The nanobody covers a patch of methionine–tRNA ligase where a polar, lysine-rich loop lies beside a group of leucines and methionines on nearby strands and loops.

Target sequence: MERINYEDFKKVNLKIATIRSAINIDKSKNLIKLQIDLGTEERQILAGIKQYYKPEDLVGKQIVVVTNLKPATLMGEKSDGMLLAADIDGEPILLNLDKPVPPGTEVK

Starting nanobody: EVQLVESGGGVVQPGGSLRLSCAASGFTFDDYYMSWVRQAPGKGPEWVSSILDDGDSTYYADSVKGRFTISRDNSKNTLYLQMNSLRPEDTALYYCAREFYLHPGNIDKSSQGTLVTVSS

Computed backbone of the complex, before any changes:
């Protein structure tokens, strides 16, 4: 296992976002389109969690987001961030907070 | 164990055709977007084509549009690339890749690659 310096970890910007809306993408079995609140801005991200999470159960949920990845575009939709999940053989288990925080709270 | 094994590479004259295949195992193939990527000698990887999990939505790099066709057979867990009107600049190592489901458009697993050489 390659070890990294703390300075390398600091390059990754992690924040808490609140999901404000979640919409299935009809042409995709996996993708959900999320509008997320980062406090000072809102963004759209795409995540392949549709088979495990219903959109109505996601609204209001707080998630951990990598905010400084280069955006991706798929099906004409921009994805400007990546949510983090525990991965069990491709099954995403979303991370929870033990109490709510303001949207945009930094994760260290 | 996730495996992607490609085949169909070889040597062909300019104007010729080849069909690449990529057999997938160790994951639920229909749940993933799939891509073909190529790497020419001395150059970095170049995205060639992507196909969504429904098999109908396809995307191509400008350099291959109209000449290459990506397809998939979800019942056989197989991805294909039909390459027509091949040119010397299409010479490259071609590999298939599955896209990362948490950040689609990015690769999380790829095959080792099959060499395509276009020359007289």
């Amino acid at each position: 296992m390659e070890r990294i310096n703390y300075e390398d970890f600091k390059k990754v910007n992690l924040k808490i976002a609140t999901i404000r809306s979640a919409i299935n993408i009809d042409k995709s079995k996996n993708l959900i389109k999320l509008q997320i609140d980062l406090g000072t801005e809102e963004r759209q991200i795409l995540a392949g969690i549709k088979q495990y999470y219903k959109p109505e159960d996601l609204v209001g949920k707080q998630i951990v987001v990598v905010t400084n990845l280069k955006p991706a575009t798929l099906m004409g939709e921009k994805s400007d961030g990546m949510l983090l999940a525990a991965d069990i053989d491709g099954e995403p288990i979303l991370l929870n907070l033990d109490k709510p925080v303001p949207p945009g709270t930094e994760v260290k | 164990e996730v495996q992607l094994v490609e085949s169909g590479g070889g040597v062909v004259q300019p104007g010729g055709s080849l069909r690449l295949s990529c057999a997938a195992s160790g994951f639920t193939f229909d749940d993933y977007y799939m891509s073909w990527v190529r790497q020419a000698p001395g150059k970095g990887p170049e995205w060639v084509s992507s196909i969504l999990d429904d098999g109908d939505s396809t995307y191509y790099a400008d350099s291959v549009k109209g000449r290459f066709t990506i397809s998939r057979d979800n019942s056989k867990n197989t991805l294909y690339l039909q390459m027509n009107s091949l040119r010397p600049e299409d010479t490259a190592l071609y590999y298939c890749a599955r896209e990362f489901y948490l950040h689609p458009g990015n690769i999380d697993k790829s095959s080792q690659g099959t060499l395509v050489t276009v020359s007289s």

All structures are predictions, and every outcome is computed from their interfaces rather than measured. Residues are numbered sequentially along each chain, not by an antibody scheme. Every change is in the nanobody, and each variant is built from and compared with the working design, the best one so far.

## Variant 1: D30S/L102I

D30S removes a salt bridge to target K29, while L102I reshapes a leucine resting against target M82 and L83. Together they are predicted to destabilize the complex greatly. The variant cannot be placed reliably, so the cause could be the lost charge, isoleucine's branching near the backbone, or both.

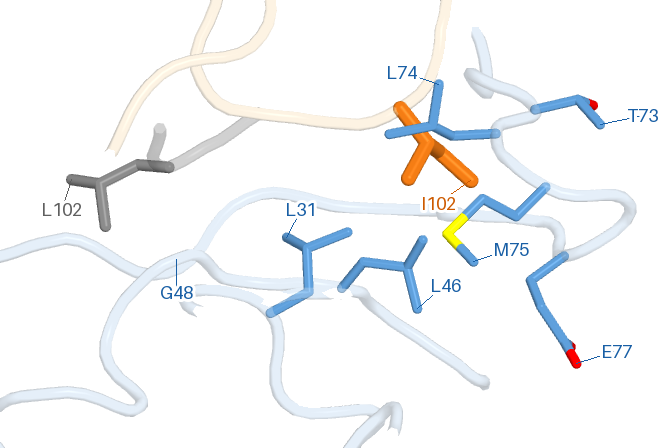
L102I is laid onto the earlier design's pose near target L31, L46 and L74, with the old side chain gray, the new one orange and target residues blue. Dashes in these pictures mark polar contacts in a single prediction; only those that persist from model to model count as bonds in the text.

## Variant 2: E99D

E99D shortens a glutamate that only grazes target L74. Strong destabilization is predicted, with no dependable model of the new contacts. So marginal a contact does not explain the result.

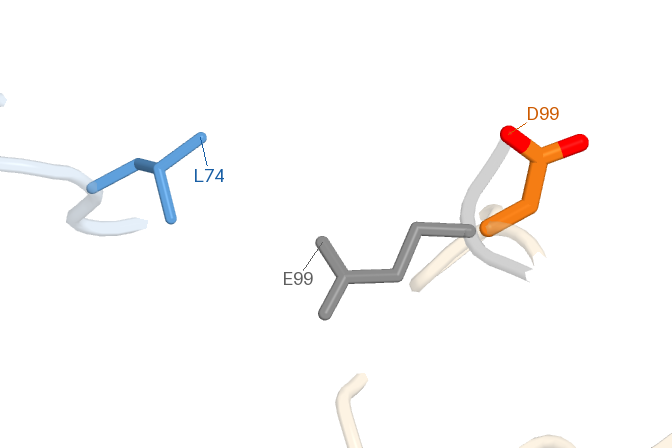
E99D is overlaid on the earlier pose beside target L74.

## Variant 3: F100L

F100L replaces an aromatic ring lying against target M82. This is predicted to destabilize the complex. The leucine's placement is uncertain, but it may offer the methionine less surface than a flat ring does.

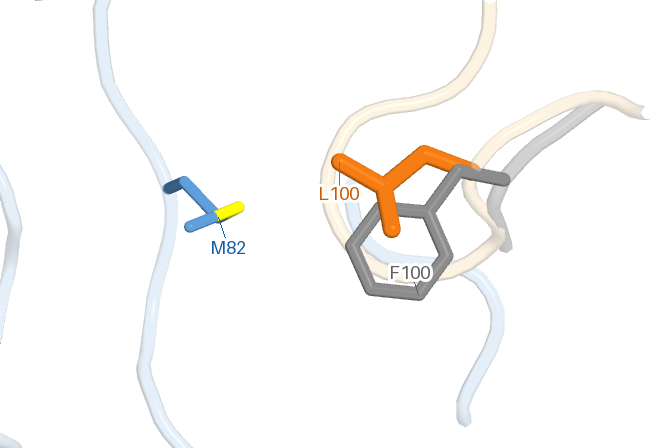
F100L is shown with target M82.

## Variant 4: D53Y/N106E

D53Y replaces an aspartate that contacts target K29 and hydrogen-bonds to its backbone, and N106E adds charge where the binder skims target A72. The predicted complex is much less stable. No trustworthy pose emerges; tyrosine may crowd the target loop, but the glutamate could also be responsible.

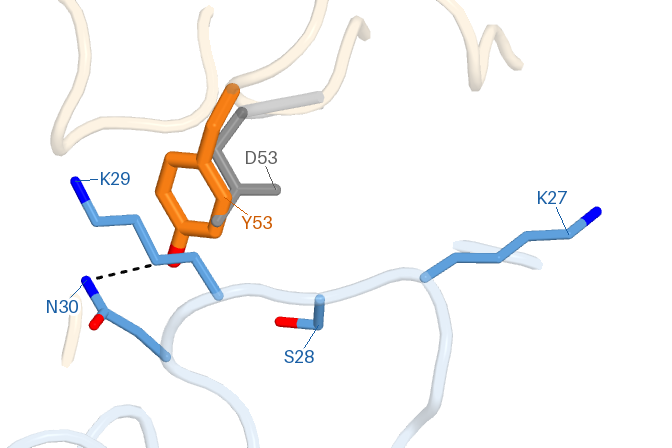
D53Y appears beside target K27, S28, K29 and N30.

## Variant 5: E99K/H103Y

E99K reverses a charge at the edge of target L74, and H103Y enlarges a ring touching target L69 and M82. The pair is predicted to destabilize the complex severely. With the new geometry unresolved, the effects of charge and ring size cannot be separated.

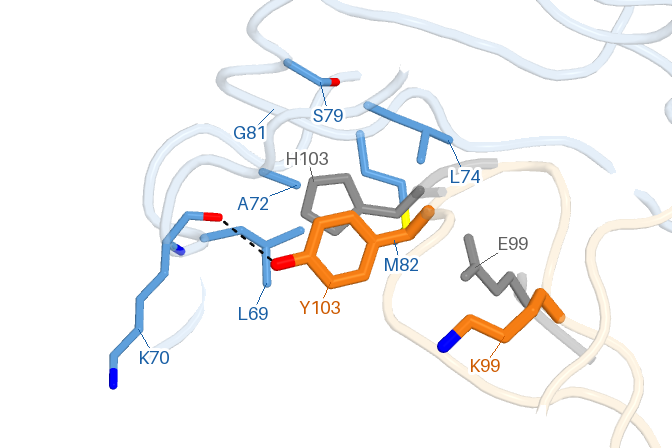
H103Y and E99K are drawn with target residues including L69, L74 and M82.

## Variant 6: Y101H

Y101H alters a tyrosine that lies against target G48 and P92 and shares a backbone-to-backbone hydrogen bond with G48. The change is predicted to destabilize the complex. Its pose is uncertain, but histidine could in principle keep the backbone bond, which suggests that the tyrosine side chain itself matters.

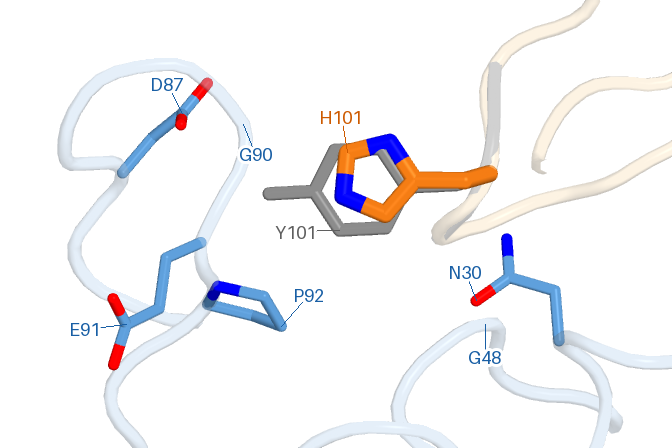
Y101H is shown near target G48, D87 and P92.

## Variant 7: D31S/P104M

D31S changes a residue with a hydrogen bond to target Q51 and a backbone hydrogen bond to target N30. P104M replaces a proline nestled against target L31 and L74. A large loss of stability is predicted, and no reliable arrangement is found. Weaker polar contacts or a looser binder loop could each contribute.

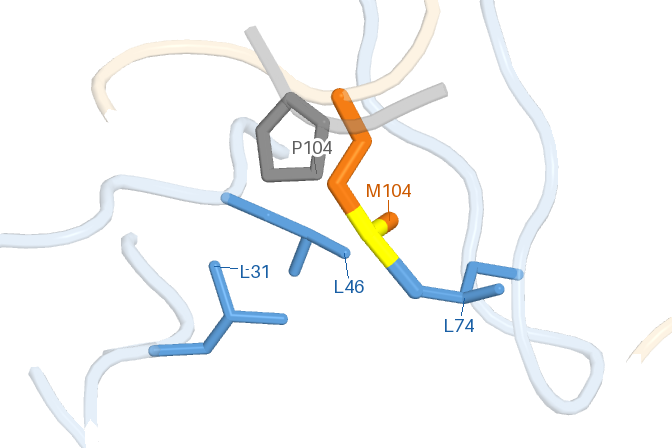
P104M appears with target L31, L46 and L74.

## Variant 8: D54N

D54N neutralizes an aspartate in faint contact with target K27. Predicted stability is essentially unchanged, and the starting sequence remains the working design. The asparagine hydrogen-bonds to the K27 backbone, a gain perhaps offset by lost attraction to the nearby lysines.

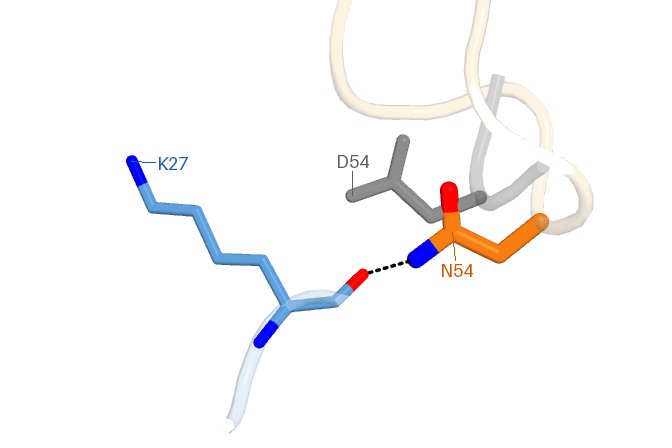
D54N is shown beside target K27.

## Variant 9: P104D

P104D puts a carboxylate in place of the proline touching target L31 and L74. It is predicted to destabilize the complex sharply. Although the new contacts are unknown, burying a charge against leucines is probably costly, and the loop may also need proline's rigidity.

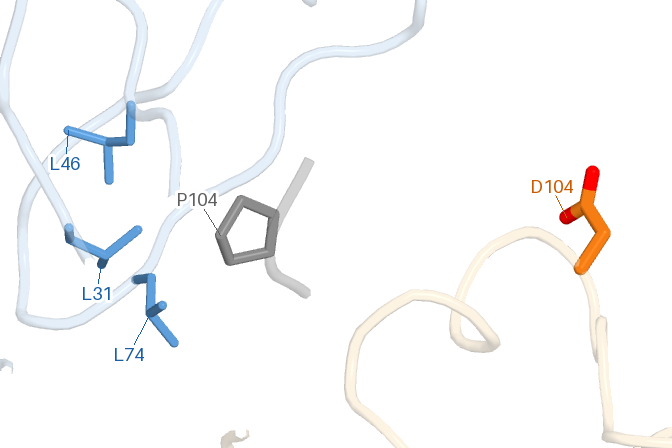
P104D is superimposed on the earlier pose near target L31, L46 and L74.

## Variant 10: Y33F

Y33F removes the hydroxyl from a tyrosine that hydrogen-bonds to target S28 and leans on target L31 and L74. This is predicted to stabilize the complex, and it enters the working design. Phenylalanine keeps both leucine contacts and still touches S28, which now hydrogen-bonds to binder D53. The ring seems to supply the useful packing, while the aspartate may be a better partner for the serine.

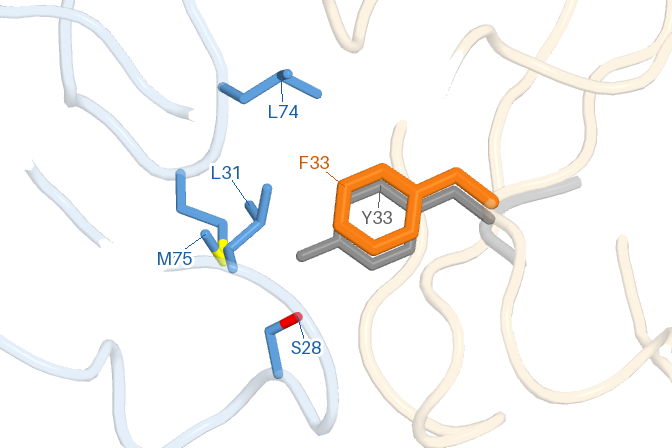
Y33F is drawn among target S28, L31, L74 and M75.

## Variant 11: N106P

N106P introduces proline at a position that just brushes target A72. The complex is predicted to be far less stable, and its geometry is unresolved. Proline restricts the backbone and removes an amide hydrogen, so it may distort the binder loop.

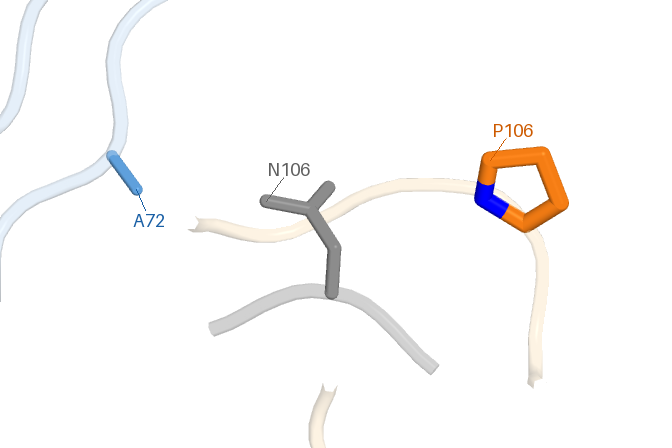
N106P is laid onto the earlier pose next to target A72.

## Variant 12: G105L

G105L adds a bulky side chain to a glycine that scarcely reaches target L74. The prediction is a large destabilization. There is no reliable structure to inspect, but the site may lack room or need a backbone shape that favors glycine.

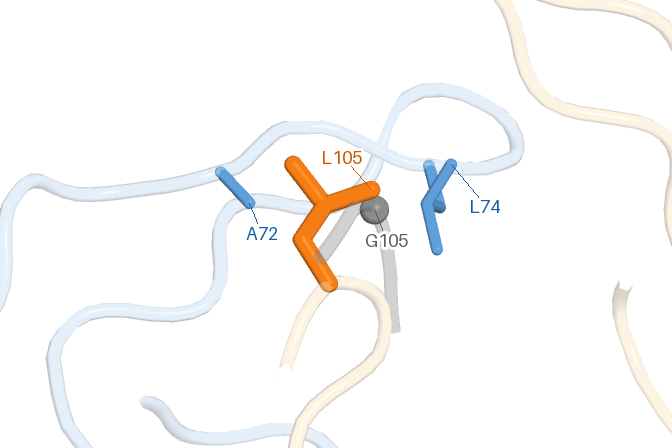
G105L appears with target A72 and L74.

## Variant 13: H103F

H103F replaces a histidine that, in the working design, contacts target L69 and M82 and hydrogen-bonds to the backbone of target K70. The change is predicted to stabilize the complex and is carried forward with Y33F. Phenylalanine meets target L69, A72, S79, G81 and M82, while binder L102 loses contact with M82. A nonpolar ring probably suits this largely hydrophobic site well enough to outweigh the lost hydrogen bond.

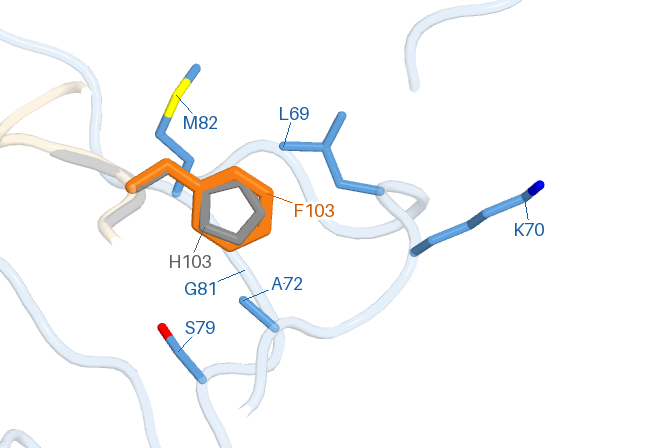
H103F is shown among target L69, K70, A72, S79, G81 and M82.

## Variant 14: D54L/Y59W

D54L replaces an aspartate now resting against target K27, and Y59W enlarges the ring on target M75. Together they are predicted to stabilize the complex, and both join the working design.

The leucine lies along target K29, and the tryptophan keeps the M75 contact. Binder L52 gains contact with target K27, and binder D53 adds a hydrogen bond to the target N30 backbone. Meanwhile, binder F33, Y101 and F103 lose packing against target S28, G48 and S79, respectively. Better coverage of the lysine's hydrocarbon stem or of the methionine may help, but neither change is tested alone.

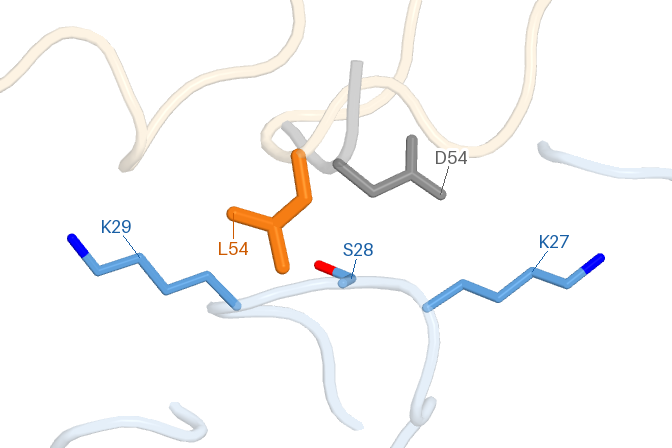
D54L is drawn beside target K27, S28 and K29.

## Variant 15: E99D

E99D is applied to the updated working design, where the glutamate still has only a glancing contact with target L74. Once again it is predicted to destabilize the complex greatly, leaving no dependable pose. The glutamate may support the binder's own loop in a way that requires its full length, though the target contacts cannot show this.

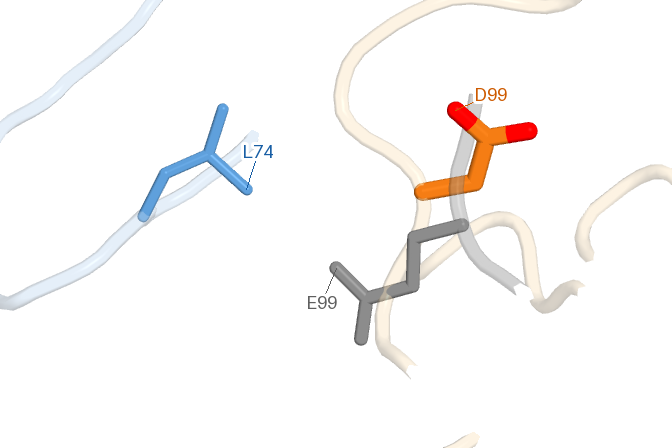
E99D is shown next to target L74.

## Variant 16: L52D

L52D places a charge where leucine touches target K27, S28 and M75. Predicted stability falls steeply. The aspartate retains only a faint contact with M75, although binder Y101 regains its packing against target G48. Nearby lysines apparently cannot compensate for the lost nonpolar surface.

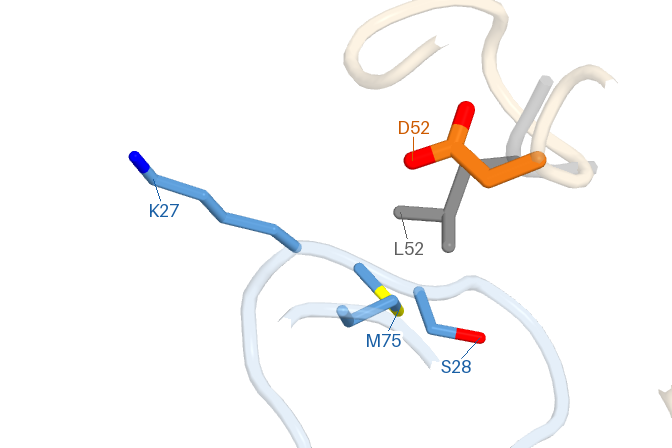
L52D appears with target K27, S28 and M75.

## Variant 17: L102Y

L102Y swaps the leucine against target L83 for a longer, aromatic side chain. This is predicted to destabilize the complex strongly. The tyrosine leaves L83 for target A85, D87 and P92 and hydrogen-bonds to D87. Binder Y101 loses its packing against D87, while binder F103 regains target S79. The new contacts probably do not repay giving up L83 and competing with Y101.

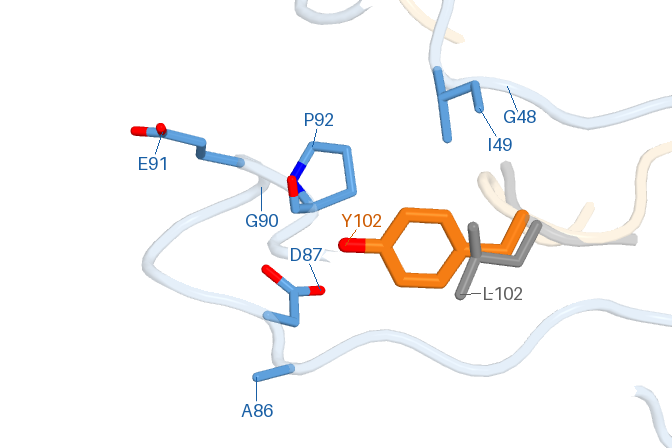
L102Y is shown near target G48, D87 and P92.

## Variant 18: F103W

F103W enlarges the ring seated against target L69, G81 and M82. A much less stable complex is predicted. Tryptophan keeps these partners and adds target A72 and S79, while binder Y101 and L102 regain packing against target G48 and M82, respectively. The contacts do not explain the loss; the larger ring may fit only with strain.

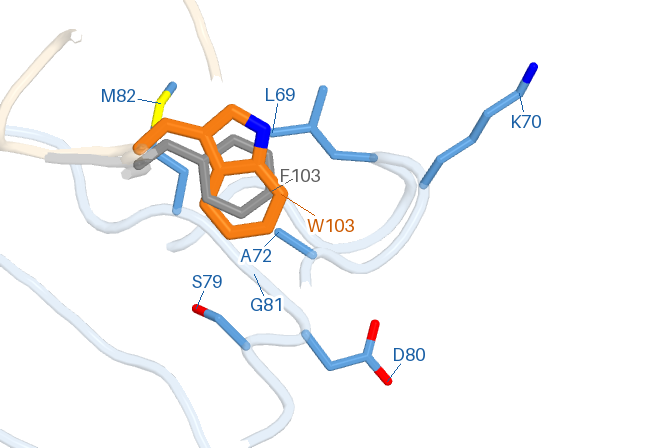
F103W is drawn among target L69, A72, S79, G81 and M82.

## The final design and what the target favors

The best design overall carries Y33F/D54L/Y59W/H103F. Its complex is predicted to be far more stable than the starting one, and its interface is modelled with moderate confidence.

Final nanobody: EVQLVESGGGVVQPGGSLRLSCAASGFTFDDYFMSWVRQAPGKGPEWVSSILDLGDSTWYADSVKGRFTISRDNSKNTLYLQMNSLRPEDTALYYCAREFYLFPGNIDKSSQGTLVTVSS

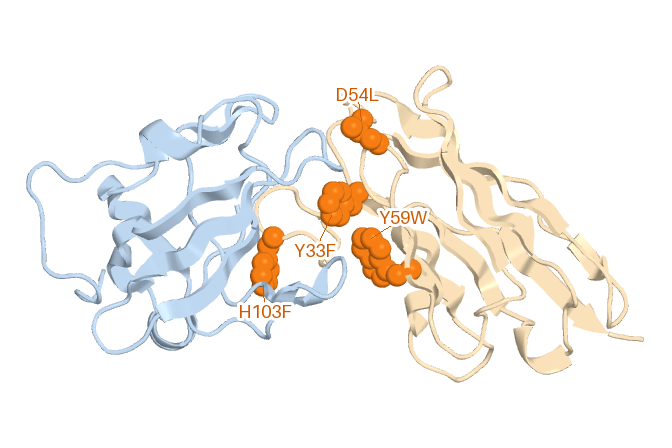
The whole final complex is shown with the target pale blue, the binder pale orange and the side chains that differ from the start as orange spheres.

Along the target's K27–N30 loop, the predictions favor acidic residues mixed with nonpolar ones. Binder D30 and D31 form salt bridges to target K29, and binder D53 hydrogen-bonds to target S28 and the loop backbone, although none of these aspartates is varied alone. Binder L52 and L54 lie against the lysines, with L52 also reaching target M75 alongside binder W59. The evidence for L54 and W59 applies only to the pair.

Over the hydrophobic surface, the predictions favor closely matched shapes: phenylalanine at binder position 33 for target L31 and L74, at 100 for target M82, and at 103 for target L69 and M82. They also favor keeping binder L102 against target L83, binder P104 against target L74, and binder Y101, which hydrogen-bonds to target G48 and D87.

The predictions argue against aspartate at binder positions 52 and 104, tyrosine at 102 and tryptophan at 103, even where these add contacts. They also favor retaining binder E99, G105 and N106, which hardly touch the target but may hold the binding loop in shape.